Designing a nanobody against Protein yippee-like

The target is Protein yippee-like, from Bovidae: VFRASAIKMGRIFLDHIGGTRLFSCANCDTILTNRSELISTRFTGATGRAFLFNKVVNLQYSEVQDRVMLTGRHMVRDVSCKNCNSKLGWIYEFATEDSQRYKEGRVILERALVRESEGFEEHVPSDNS

The starting nanobody, numbered sequentially rather than by an antibody scheme: QVKLEESGGGLVQAGGSLRLSCAASERTFSDYLMAWFRQAPGAEREFVAVIGWDGRFTYYADSVKGRFTISRDNAKVTVYLQMNNLKREDTAVYFCAVLREGGPTSKRDAVDYWGQGTQVTVSS

In silico complex, binder last:
Amino acid sequence: VFRASAIKMGRIFLDHIGGTRLFSCANCDTILTNRSELISTRFTGATGRAFLFNKVVNLQYSEVQDRVMLTGRHMVRDVSCKNCNSKLGWIYEFATEDSQRYKEGRVILERALVRESEGFEEHVPSDNS
Amino acid sequence: QVKLEESGGGLVQAGGSLRLSCAASERTFSDYLMAWFRQAPGAEREFVAVIGWDGRFTYYADSVKGRFTISRDNAKVTVYLQMNNLKREDTAVYFCAVLREGGPTSKRDAVDYWGQGTQVTVSS
């Protein structure tokens, strides 16, 4: 688990997470997580494909929402970018089924709502190849 | 479709060790969230362990934590379960599985593919 020093941007206090391949908010480019925290790319959210991460920083959390799904009862919170308030995905707070409990405390970021970049530092976000 | 073949089961004395293997039939194996389940006679299949796509993330059922280790080798298209300090309660058919992922809006269930299972019997 990485814990980077906080980075202050204007009046917003942001955490920094290291790594070689970063994910950031698609709207404002705030760094959220890195590829080493990625657990799976095969989740589904409202915008399509979604990524499950072990650790994500720089989020705001909604109140807990109780949801009953085919895989059992879950409690989740919506997550949004701390910097720009854009919705990004959700965090799993609780799952009743043992096969689902691995998700507790882990965060879904929807692929369409994040941007993947190379290296530790944010470059101009580009897949200009 | 993905075919999963478990091996490495057998009879072992309590306190002993076994290593299970699960070979997959597809190169896209590296995209998958892989898991082990087990089923004792007369019981429902229960979760044992899961491993993330690149092997870094692991998670274990409380009953096996500290004794079992899940790992994967994506080049060999194989997931493993190292079982140490085995107990009579660990006697079961062990199944390799590809977990189906979903979010709060998903209608899909937890397991996409199952293996045929391999018997582990722990004698006292």
């Amino acid at each position: 688990v990485f814990r980077a020093s906080a980075i202050k941007m204007g009046r917003i206090f942001l955490d920094h997470i290291g790594g070689t391949r970063l994910f950031s908010c698609a709207n404002c480019d705030t760094i959220l997580t890195n590829r080493s925290e990625l657990i799976s790319t095969r989740f589904t959210g409202a915008t399509g494909r979604a990524f499950l991460f072990n650790k994500v920083v720089n989020l705001q959390y909604s109140e807990v929402q109780d949801r009953v799904m085919l895989t059992g009862r879950h409690m989740v919170r919506d997550v949004s970018c701390k910097n720009c308030n854009s919705k990004l995905g959700w965090i799993y707070e609780f799952a009743t089924e043992d096969s689902q409990r691995y998700k507790e405390g882990r965060v879904i970021l929807e692929r369409a709502l994040v941007r993947e970049s190379e290296g530790f530092e944010e470059h101009v976000p580009s897949d200009n190849s | 479709q993905v075919k999963l073949e478990e091996s490495g089961g057998g009879l072992v004395q309590a306190g002993g060790s076994l290593r299970l293997s699960c070979a997959a039939s597809e190169r896209t194996f590296s995209d998958y969230l892989m898991a082990w389940f087990r089923q004792a006679p007369g019981a429902e299949r229960e979760f044992v362990a899961v491993i993330g796509w690149d092997g870094r993330f692991t998670y274990y059922a409380d009953s096996v934590k500290g004794r079992f280790t899940i790992s994967r080798d994506n080049a060999k298209v194989t997931v493993y379960l190292q079982m140490n300090n085995l107990k009579r309660e660990d006697t079961a058919v062990y199944f390799c599985a590809v977990l189906r992922e979903g979010g709060p809006t998903s209608k899909r269930d937890a397991v996409d593919y199952w293996g045929q299972g391999t018997q582990v019997t722990v004698s006292s």

All structures and binding effects described here, however plausible, are computed predictions rather than measurements.

1. Q: The binder's CDR3 rests Leu99 on target Tyr102, while its Glu101 hydrogen-bonds to target Ser40 and lies against Arg42 and Phe43. What do Leu99Phe and Glu101Asp do? A: Predicted binding is improved, and this design becomes the current lead. Phe99 stays on target Tyr102. Asp101 still touches target Arg42 and Phe43, but trades the Ser40 bond for one to Thr44 and a backbone bond with Arg42. Binder Leu33 gains target Ile39 and Ser40. The shorter acid may seat the loop differently, though neither change is isolated.

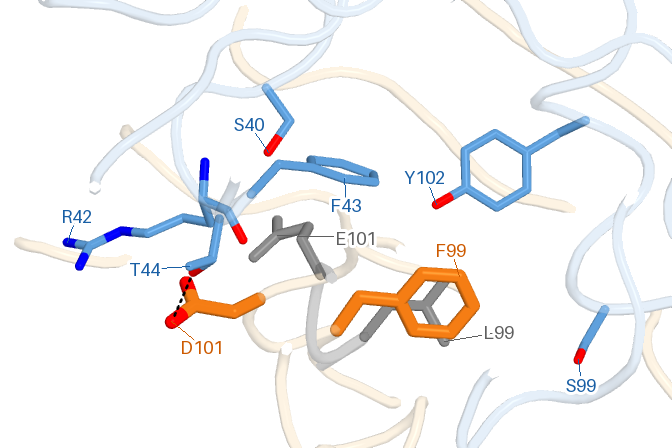
Glu101Asp and Leu99Phe near target Arg42, Thr44 and Tyr102, with old side chains gray, new ones orange and target residues blue. Each close-up shows one of several predicted models, with close polar atoms joined by dashes; the description keeps to bonds found in a majority of the models.

2. Q: In CDR2, Phe57 contacts target Ile39, Asn54, Tyr102 and Arg106, and binder Tyr59 contacts target Arg101 and Tyr102. Binder Gly103 only grazes the target around Thr44. How do Phe57Val, Tyr59Thr and Gly103Phe fare? A: The design is far inferior by the score. No reliable pose emerges, so its contacts are unknown. Losing two rings around target Tyr102 may be costly, as may adding bulk to CDR3.

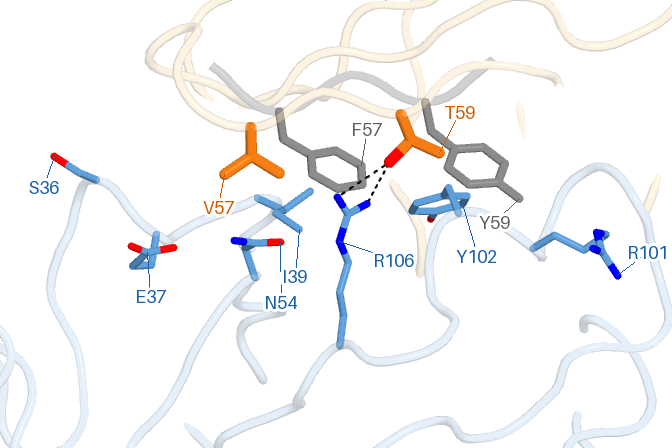
Phe57Val and Tyr59Thr beside target Ile39, Arg101, Tyr102 and Arg106.

3. Q: The same two binder rings flank target Tyr102, and binder Lys107 brushes target Leu70. What about Phe57Leu, Tyr59Phe and Lys107Asp? A: The calculation strongly disfavors them, and the binder cannot be placed with confidence. Keeping the CDR2 positions hydrophobic may not be enough, but the lost ring, lost hydroxyl and reversed charge cannot be told apart.

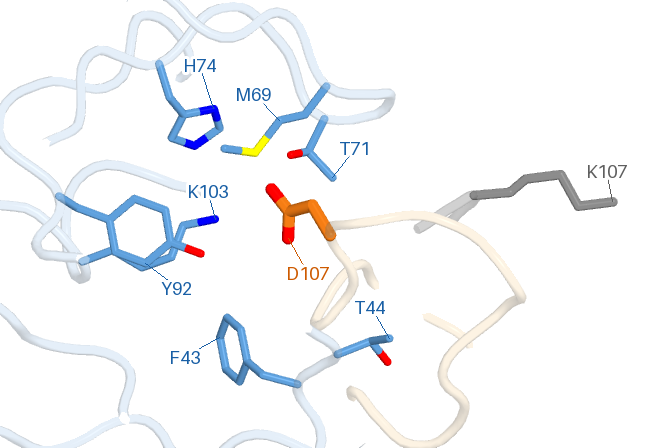
Lys107Asp, laid onto the earlier design's pose, with target Met69, Thr71 and Lys103.

4. Q: Binder Tyr32 leans on target Arg42, binder Lys107 skims target Leu70, and binder Ala110 sits against target Thr71. What follows from Tyr32Gln, Lys107Arg and Ala110Gly? A: Predicted affinity increases, and all three changes enter the current lead. Gln32 keeps the Arg42 contact, while Arg107 and Gly110 touch the target only lightly. Binder Asp109 gains a backbone hydrogen bond to target Gln100. Removing the neighboring methyl group might let the loop settle, but the credit belongs to the set.

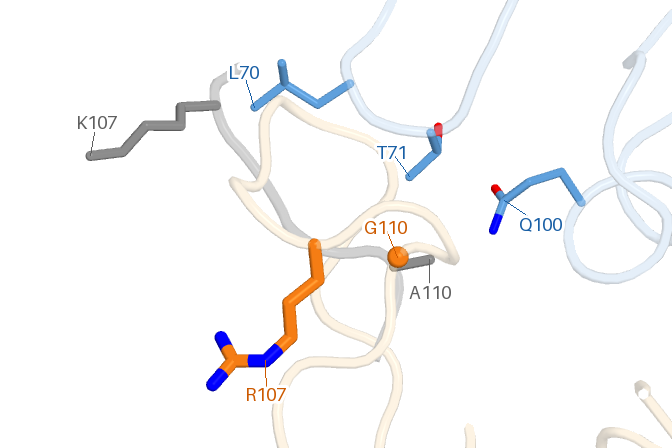
Ala110Gly and Lys107Arg near target Leu70, Thr71 and Gln100.

5. Q: Binder Trp53 covers target Arg35, Leu38 and Ile39, hydrogen-bonding to the backbone of the last two. Binder Asp101 lies against target Arg42 and Phe43. What happens with Trp53Arg and Asp101Glu? A: The predicted effect is strongly negative. Arg53 loses the bond to target Leu38 and puts a positive charge near target Arg35. That loss and repulsion probably outweigh the salt bridge that Glu101 forms with target Lys103.

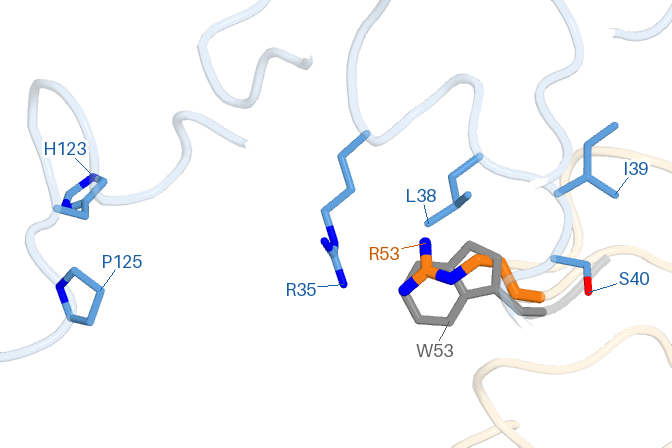
Trp53Arg beside target Arg35, Leu38 and Ile39.

6. Q: Near Trp53 and its bonds to target Leu38 and Ile39, binder Arg56 touches target Ser36, while binder Tyr59 meets target Arg101 and Tyr102. How do Trp53Asn, Arg56Lys and Tyr59Thr compare with the current lead? A: Predicted binding is greatly reduced, and no dependable arrangement is found. Small polar side chains probably cannot replace the broad surfaces of two aromatic residues.

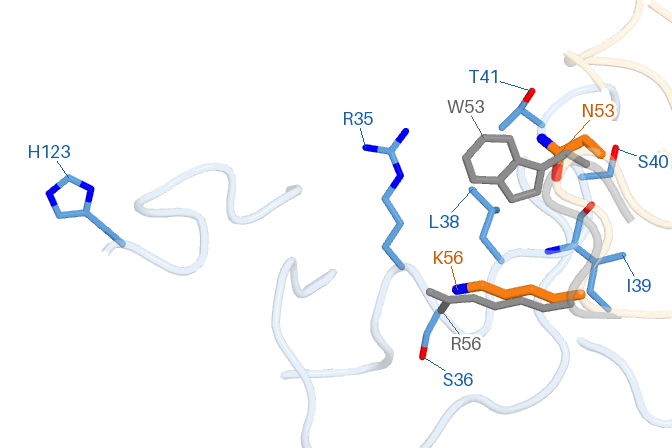
Trp53Asn and Arg56Lys with target Arg35, Ser36, Leu38 and Ile39.

7. Q: Binder Gly52 just reaches target Ile39, and binder Thr105 grazes target Leu70 and Thr71. What is the effect of Gly52Ser and Thr105Ser? A: The pair is disfavored by the calculation. Ser52 now presses on target Ile39, and Ser105 makes no lasting contact. Binder Trp53, however, loses its hold on target Arg35 and Leu38, which suggests that even a small side chain at 52 displaces the neighboring tryptophan.

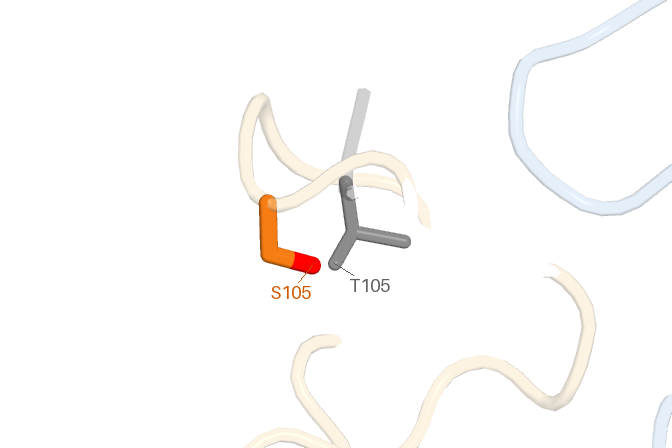
Thr105Ser, with the old binder laid onto the new pose and no target residue close enough to draw.

8. Q: Binder Gln32 touches target Arg42, and binder Arg56 touches target Ser36. Where do Gln32Phe and Arg56Leu take the design? A: Predicted affinity decreases. Both new residues keep the same partners, so the contacts do not explain the result. These polar target residues may simply be poor company for purely hydrophobic side chains.

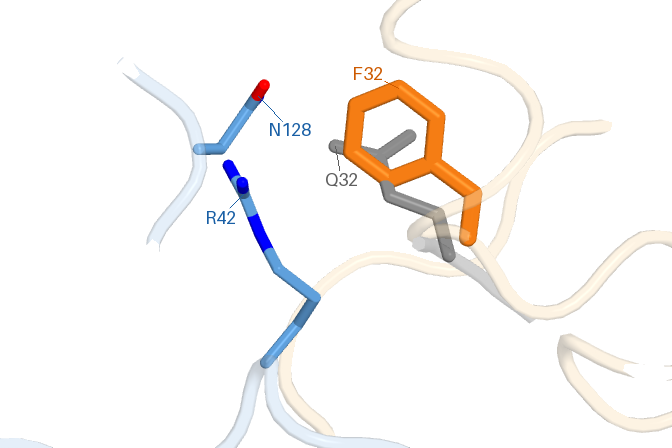
Gln32Phe with target Arg42 and Asn128.

9. Q: Binder Leu33 nestles among target Ile39, Ser40, Phe43 and Tyr102. Binder Tyr59 meets target Arg101 and Tyr102, and binder Thr105 brushes target Leu70 and Thr71. What comes of Leu33Gly, Tyr59Phe and Thr105Ile? A: By the score, this design is far inferior, and its placement is uncertain. Removing the leucine plausibly leaves a cavity in the interface, although the other changes may contribute.

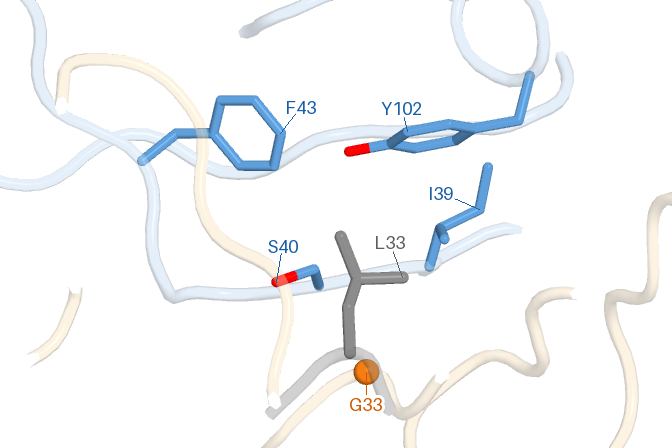
Leu33Gly among target Ile39, Ser40, Phe43 and Tyr102.

10. Q: Binder Gln32 lies on target Arg42, and binder Phe99 on target Ser99 and Tyr102. What do Gln32Tyr and Phe99Ala bring? A: The predicted effect is negative. The restored Tyr32 still touches target Arg42, but Ala99 has no stable contact. A methyl group is probably too short to reach the target's tyrosine ring.

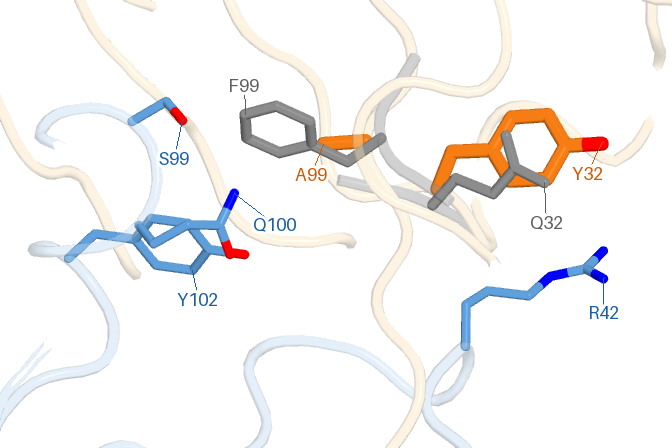
Phe99Ala and Gln32Tyr with target Arg42, Ser99 and Tyr102.

11. Q: Binder Asp54 has only slight contact with target Leu38, as binder Thr105 does with target Leu70 and Thr71. How do Asp54Asn and Thr105Gly turn out? A: Predicted binding is reduced. Asn54 gains a hydrogen bond to the backbone of target Ser36, and Gly105 has no steady partner. The contacts give no clear reason, though losing a negative charge near target Arg35 could matter.

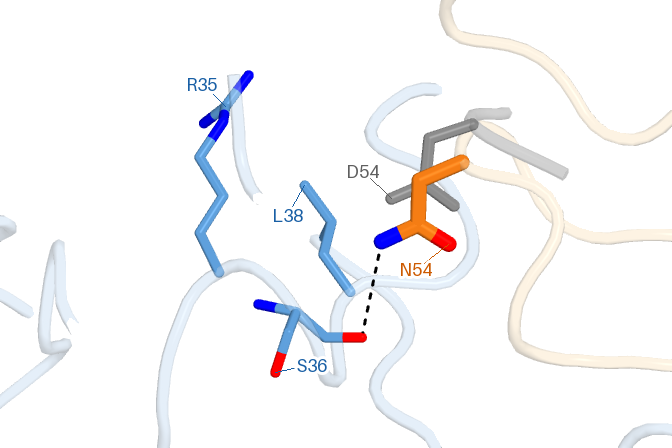
Asp54Asn near target Arg35, Ser36 and Leu38.

12. Q: Binder Phe99 contacts target Ser99 and Tyr102, while binder Thr105 skims target Leu70 and Thr71. What if Phe99Leu accompanies Thr105Gly? A: This design is superior by the score and becomes the current lead. Leu99 keeps target Tyr102, Gly105 makes no regular contact, and the pose shifts. Binder Asp101 gains a backbone bond with target Thr44 and a salt bridge with target Lys103. Binder Arg100 now meets target Arg42, though binder Asp109 loses its bond to target Gln100. A flexible glycine and a smaller residue at 99 may together let CDR3 lie closer along the target.

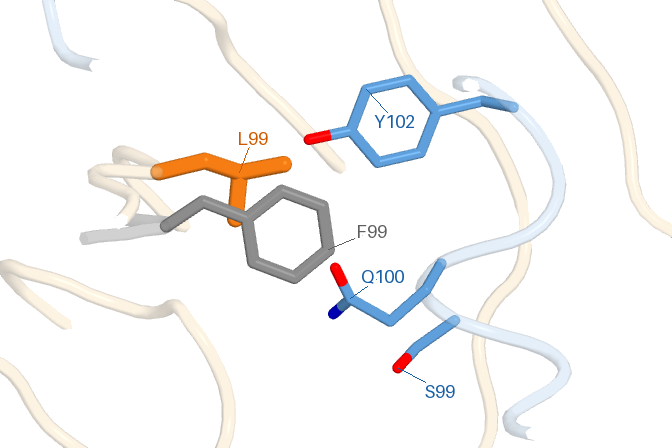
Phe99Leu beside target Ser99, Gln100 and Tyr102.

13. Q: Binder Val50 touches target Tyr102, and the backbone of binder Gly103 bonds to target Thr44. What results from Val50Met and Gly103His? A: Predicted affinity decreases sharply. Met50 stays on target Tyr102, but His103 finds no lasting partner, and binder Asp101 and Gly102 also lose their bonds to target Thr44. A bulky residue at 103 probably distorts this stretch of the loop.

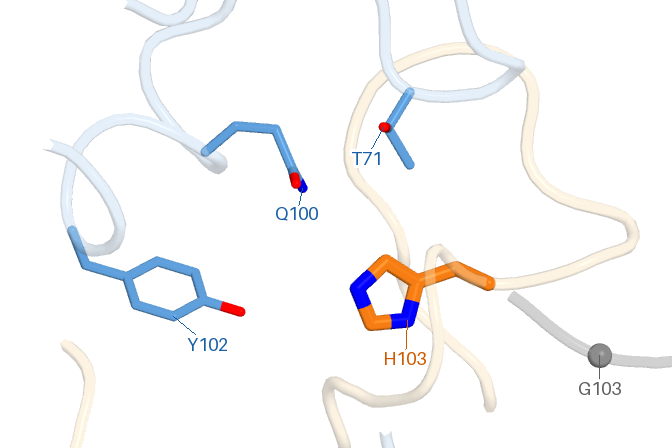
Gly103His, with the old binder laid onto the new pose, and target Thr71, Gln100 and Tyr102.

14. Q: Binder Leu33 contacts target Ser40 and Tyr102. Binder Asp101 bonds to target Arg42, Thr44 and Lys103, and binder Gly110 grazes target Thr71. What about Leu33Arg, Asp101Gly and Gly110Ile? A: They are heavily disfavored by the calculation, which yields no trustworthy pose. Likely costs include burying a charge at 33 and deleting the acid that pairs with target Lys103.

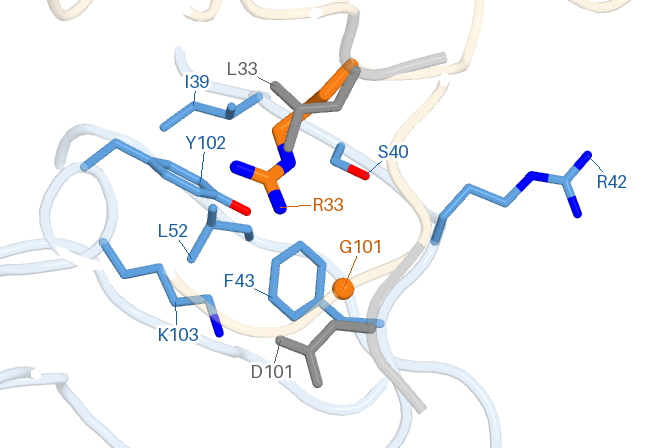
Asp101Gly and Leu33Arg, laid onto the earlier design's pose, with target Ser40, Arg42, Tyr102 and Lys103.

15. Q: Binder Val50 rests on target Tyr102, and binder Trp53 spans target Arg35, Leu38 and Ile39. How does the design respond to Val50Gln and Trp53Met? A: The predicted effect is large and negative. Gln50 retains its partner, and Met53 even reaches target Ser40 and Thr41, but the bond to target Leu38 is gone. Binder Phe57 also leaves target Tyr102 and Arg106. Methionine lacks tryptophan's hydrogen-bond donor, and wider contact apparently cannot make up for these losses.

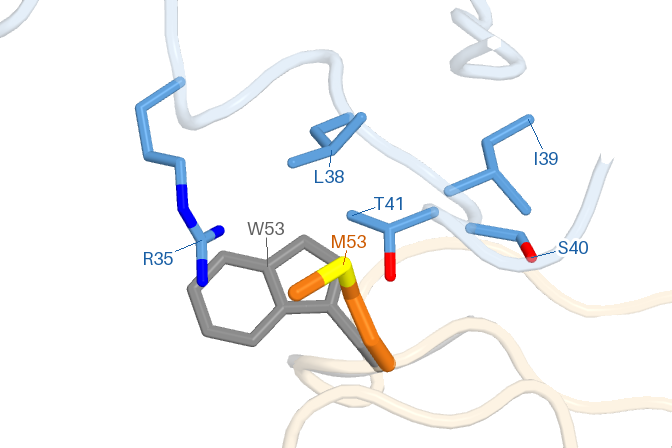
Trp53Met with target Arg35, Leu38, Ile39, Ser40 and Thr41.

16. Q: Binder Gly52 brushes target Ile39, while binder Arg100 and Arg108 lie against target Arg42 and Leu70, respectively. What do Gly52Tyr, Arg100Pro and Arg108Tyr do? A: Predicted binding is much reduced, with no convincing placement of the binder. A ring at 52 could crowd the neighboring Trp53, and proline could strain the CDR3 backbone.

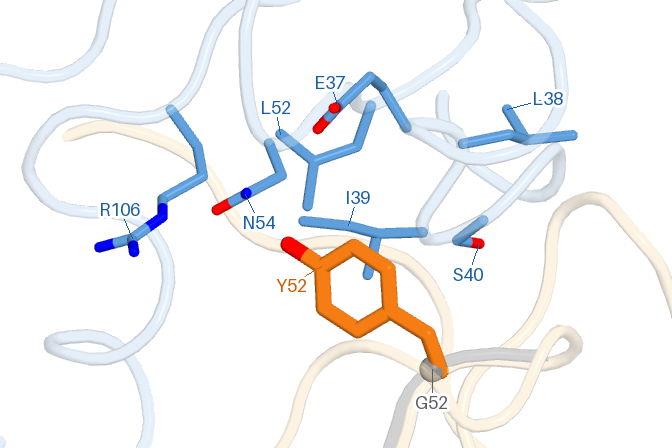
Gly52Tyr, laid onto the earlier design's pose, near target Leu38, Ile39 and Ser40.

17. Q: Binder Asp101 bonds to target Arg42, Thr44 and Lys103. Target Leu70 is touched lightly by binder Ser106 and more fully by binder Arg108. How do Asp101Glu, Ser106Ala and Arg108Pro fare? A: Predicted binding is essentially unchanged, so the current lead stays. Glu101 keeps the backbone bonds and salt bridge and adds a hydrogen bond to target Thr71, while Ala106 and Pro108 preserve the Leu70 contacts. Either acid seems to fit here, which points to Trp53Arg as the likelier problem in design 5.

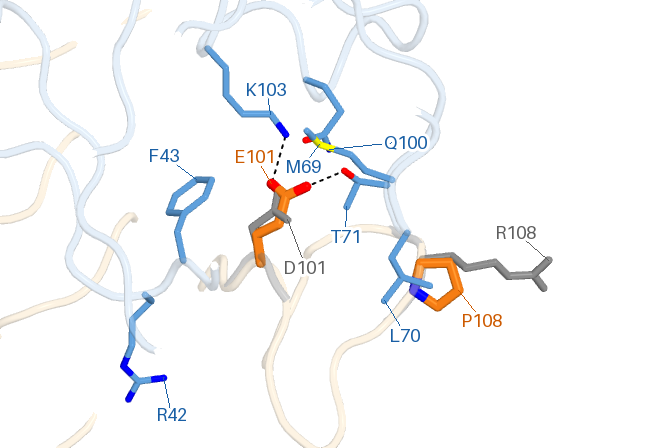
Asp101Glu and Arg108Pro with target Arg42, Leu70, Thr71 and Lys103.

18. Q: Binder Leu33 and Leu99 both meet target Tyr102, the former also touching target Ser40, and binder Gly103 bonds to target Thr44. What happens with Leu33Gln, Leu99Trp and Gly103Tyr? A: The score marks this design as far inferior. Gln33 hydrogen-bonds to target Tyr102, Trp99 lies against it, and Tyr103 bonds to target Thr44 while reaching Arg67 and Trp90. Yet the pose shifts, costing binder Gly102 its bond to target Thr44 and binder Arg108 its contact with target Leu70. The added bulk may push CDR3 out of place.

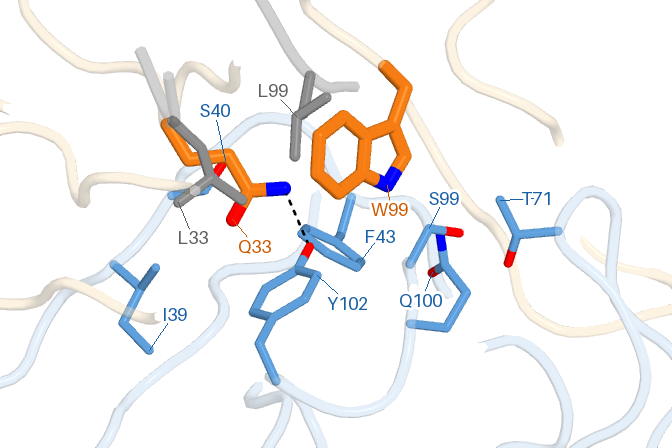
Leu33Gln and Leu99Trp with target Ser40, Phe43 and Tyr102.

Design 12 is the best overall and is far superior to the start by the score. It carries Tyr32Gln, Glu101Asp, Thr105Gly, Lys107Arg and Ala110Gly, with position 99 back at leucine.

Its sequence: QVKLEESGGGLVQAGGSLRLSCAASERTFSDQLMAWFRQAPGAEREFVAVIGWDGRFTYYADSVKGRFTISRDNAKVTVYLQMNNLKREDTAVYFCAVLRDGGPGSRRDGVDYWGQGTQVTVSS

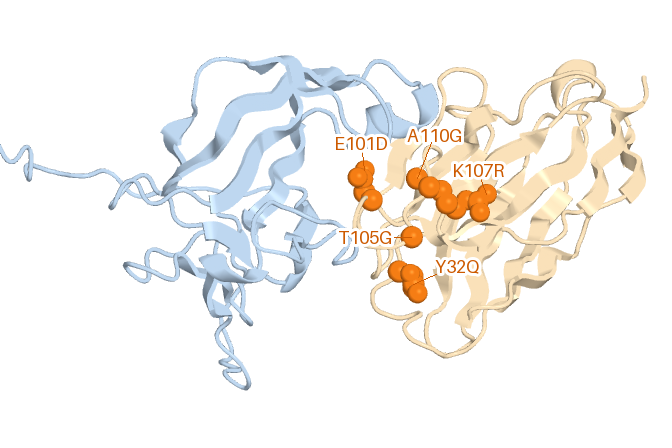
The final complex, with the target pale blue, the binder pale orange and side chains that differ from the start as orange spheres.

The predictions favor a binder that surrounds target Tyr102 with aliphatic side chains at 33 and 50, aromatic ones at 57 and 59, and leucine or phenylalanine at 99. They also favor binder Trp53, which both covers target Arg35, Leu38 and Ile39 and hydrogen-bonds to the backbone there, with glycine beside it at 52.

In CDR3, they favor an acid at 101 facing target Lys103, and a glycine-rich stretch whose backbone can bond to target Thr44. At the polar edge, the best design pairs binder Asp31 with target Arg42 and keeps Gln32, Asp54 and Arg56.

Designs are disfavored when they put a positive charge near target Arg35, strip side chains from around target Tyr102, replace the CDR2 aromatics, or add bulk at binder 52 or 103. Because every design combines changes, each of these preferences remains an inference.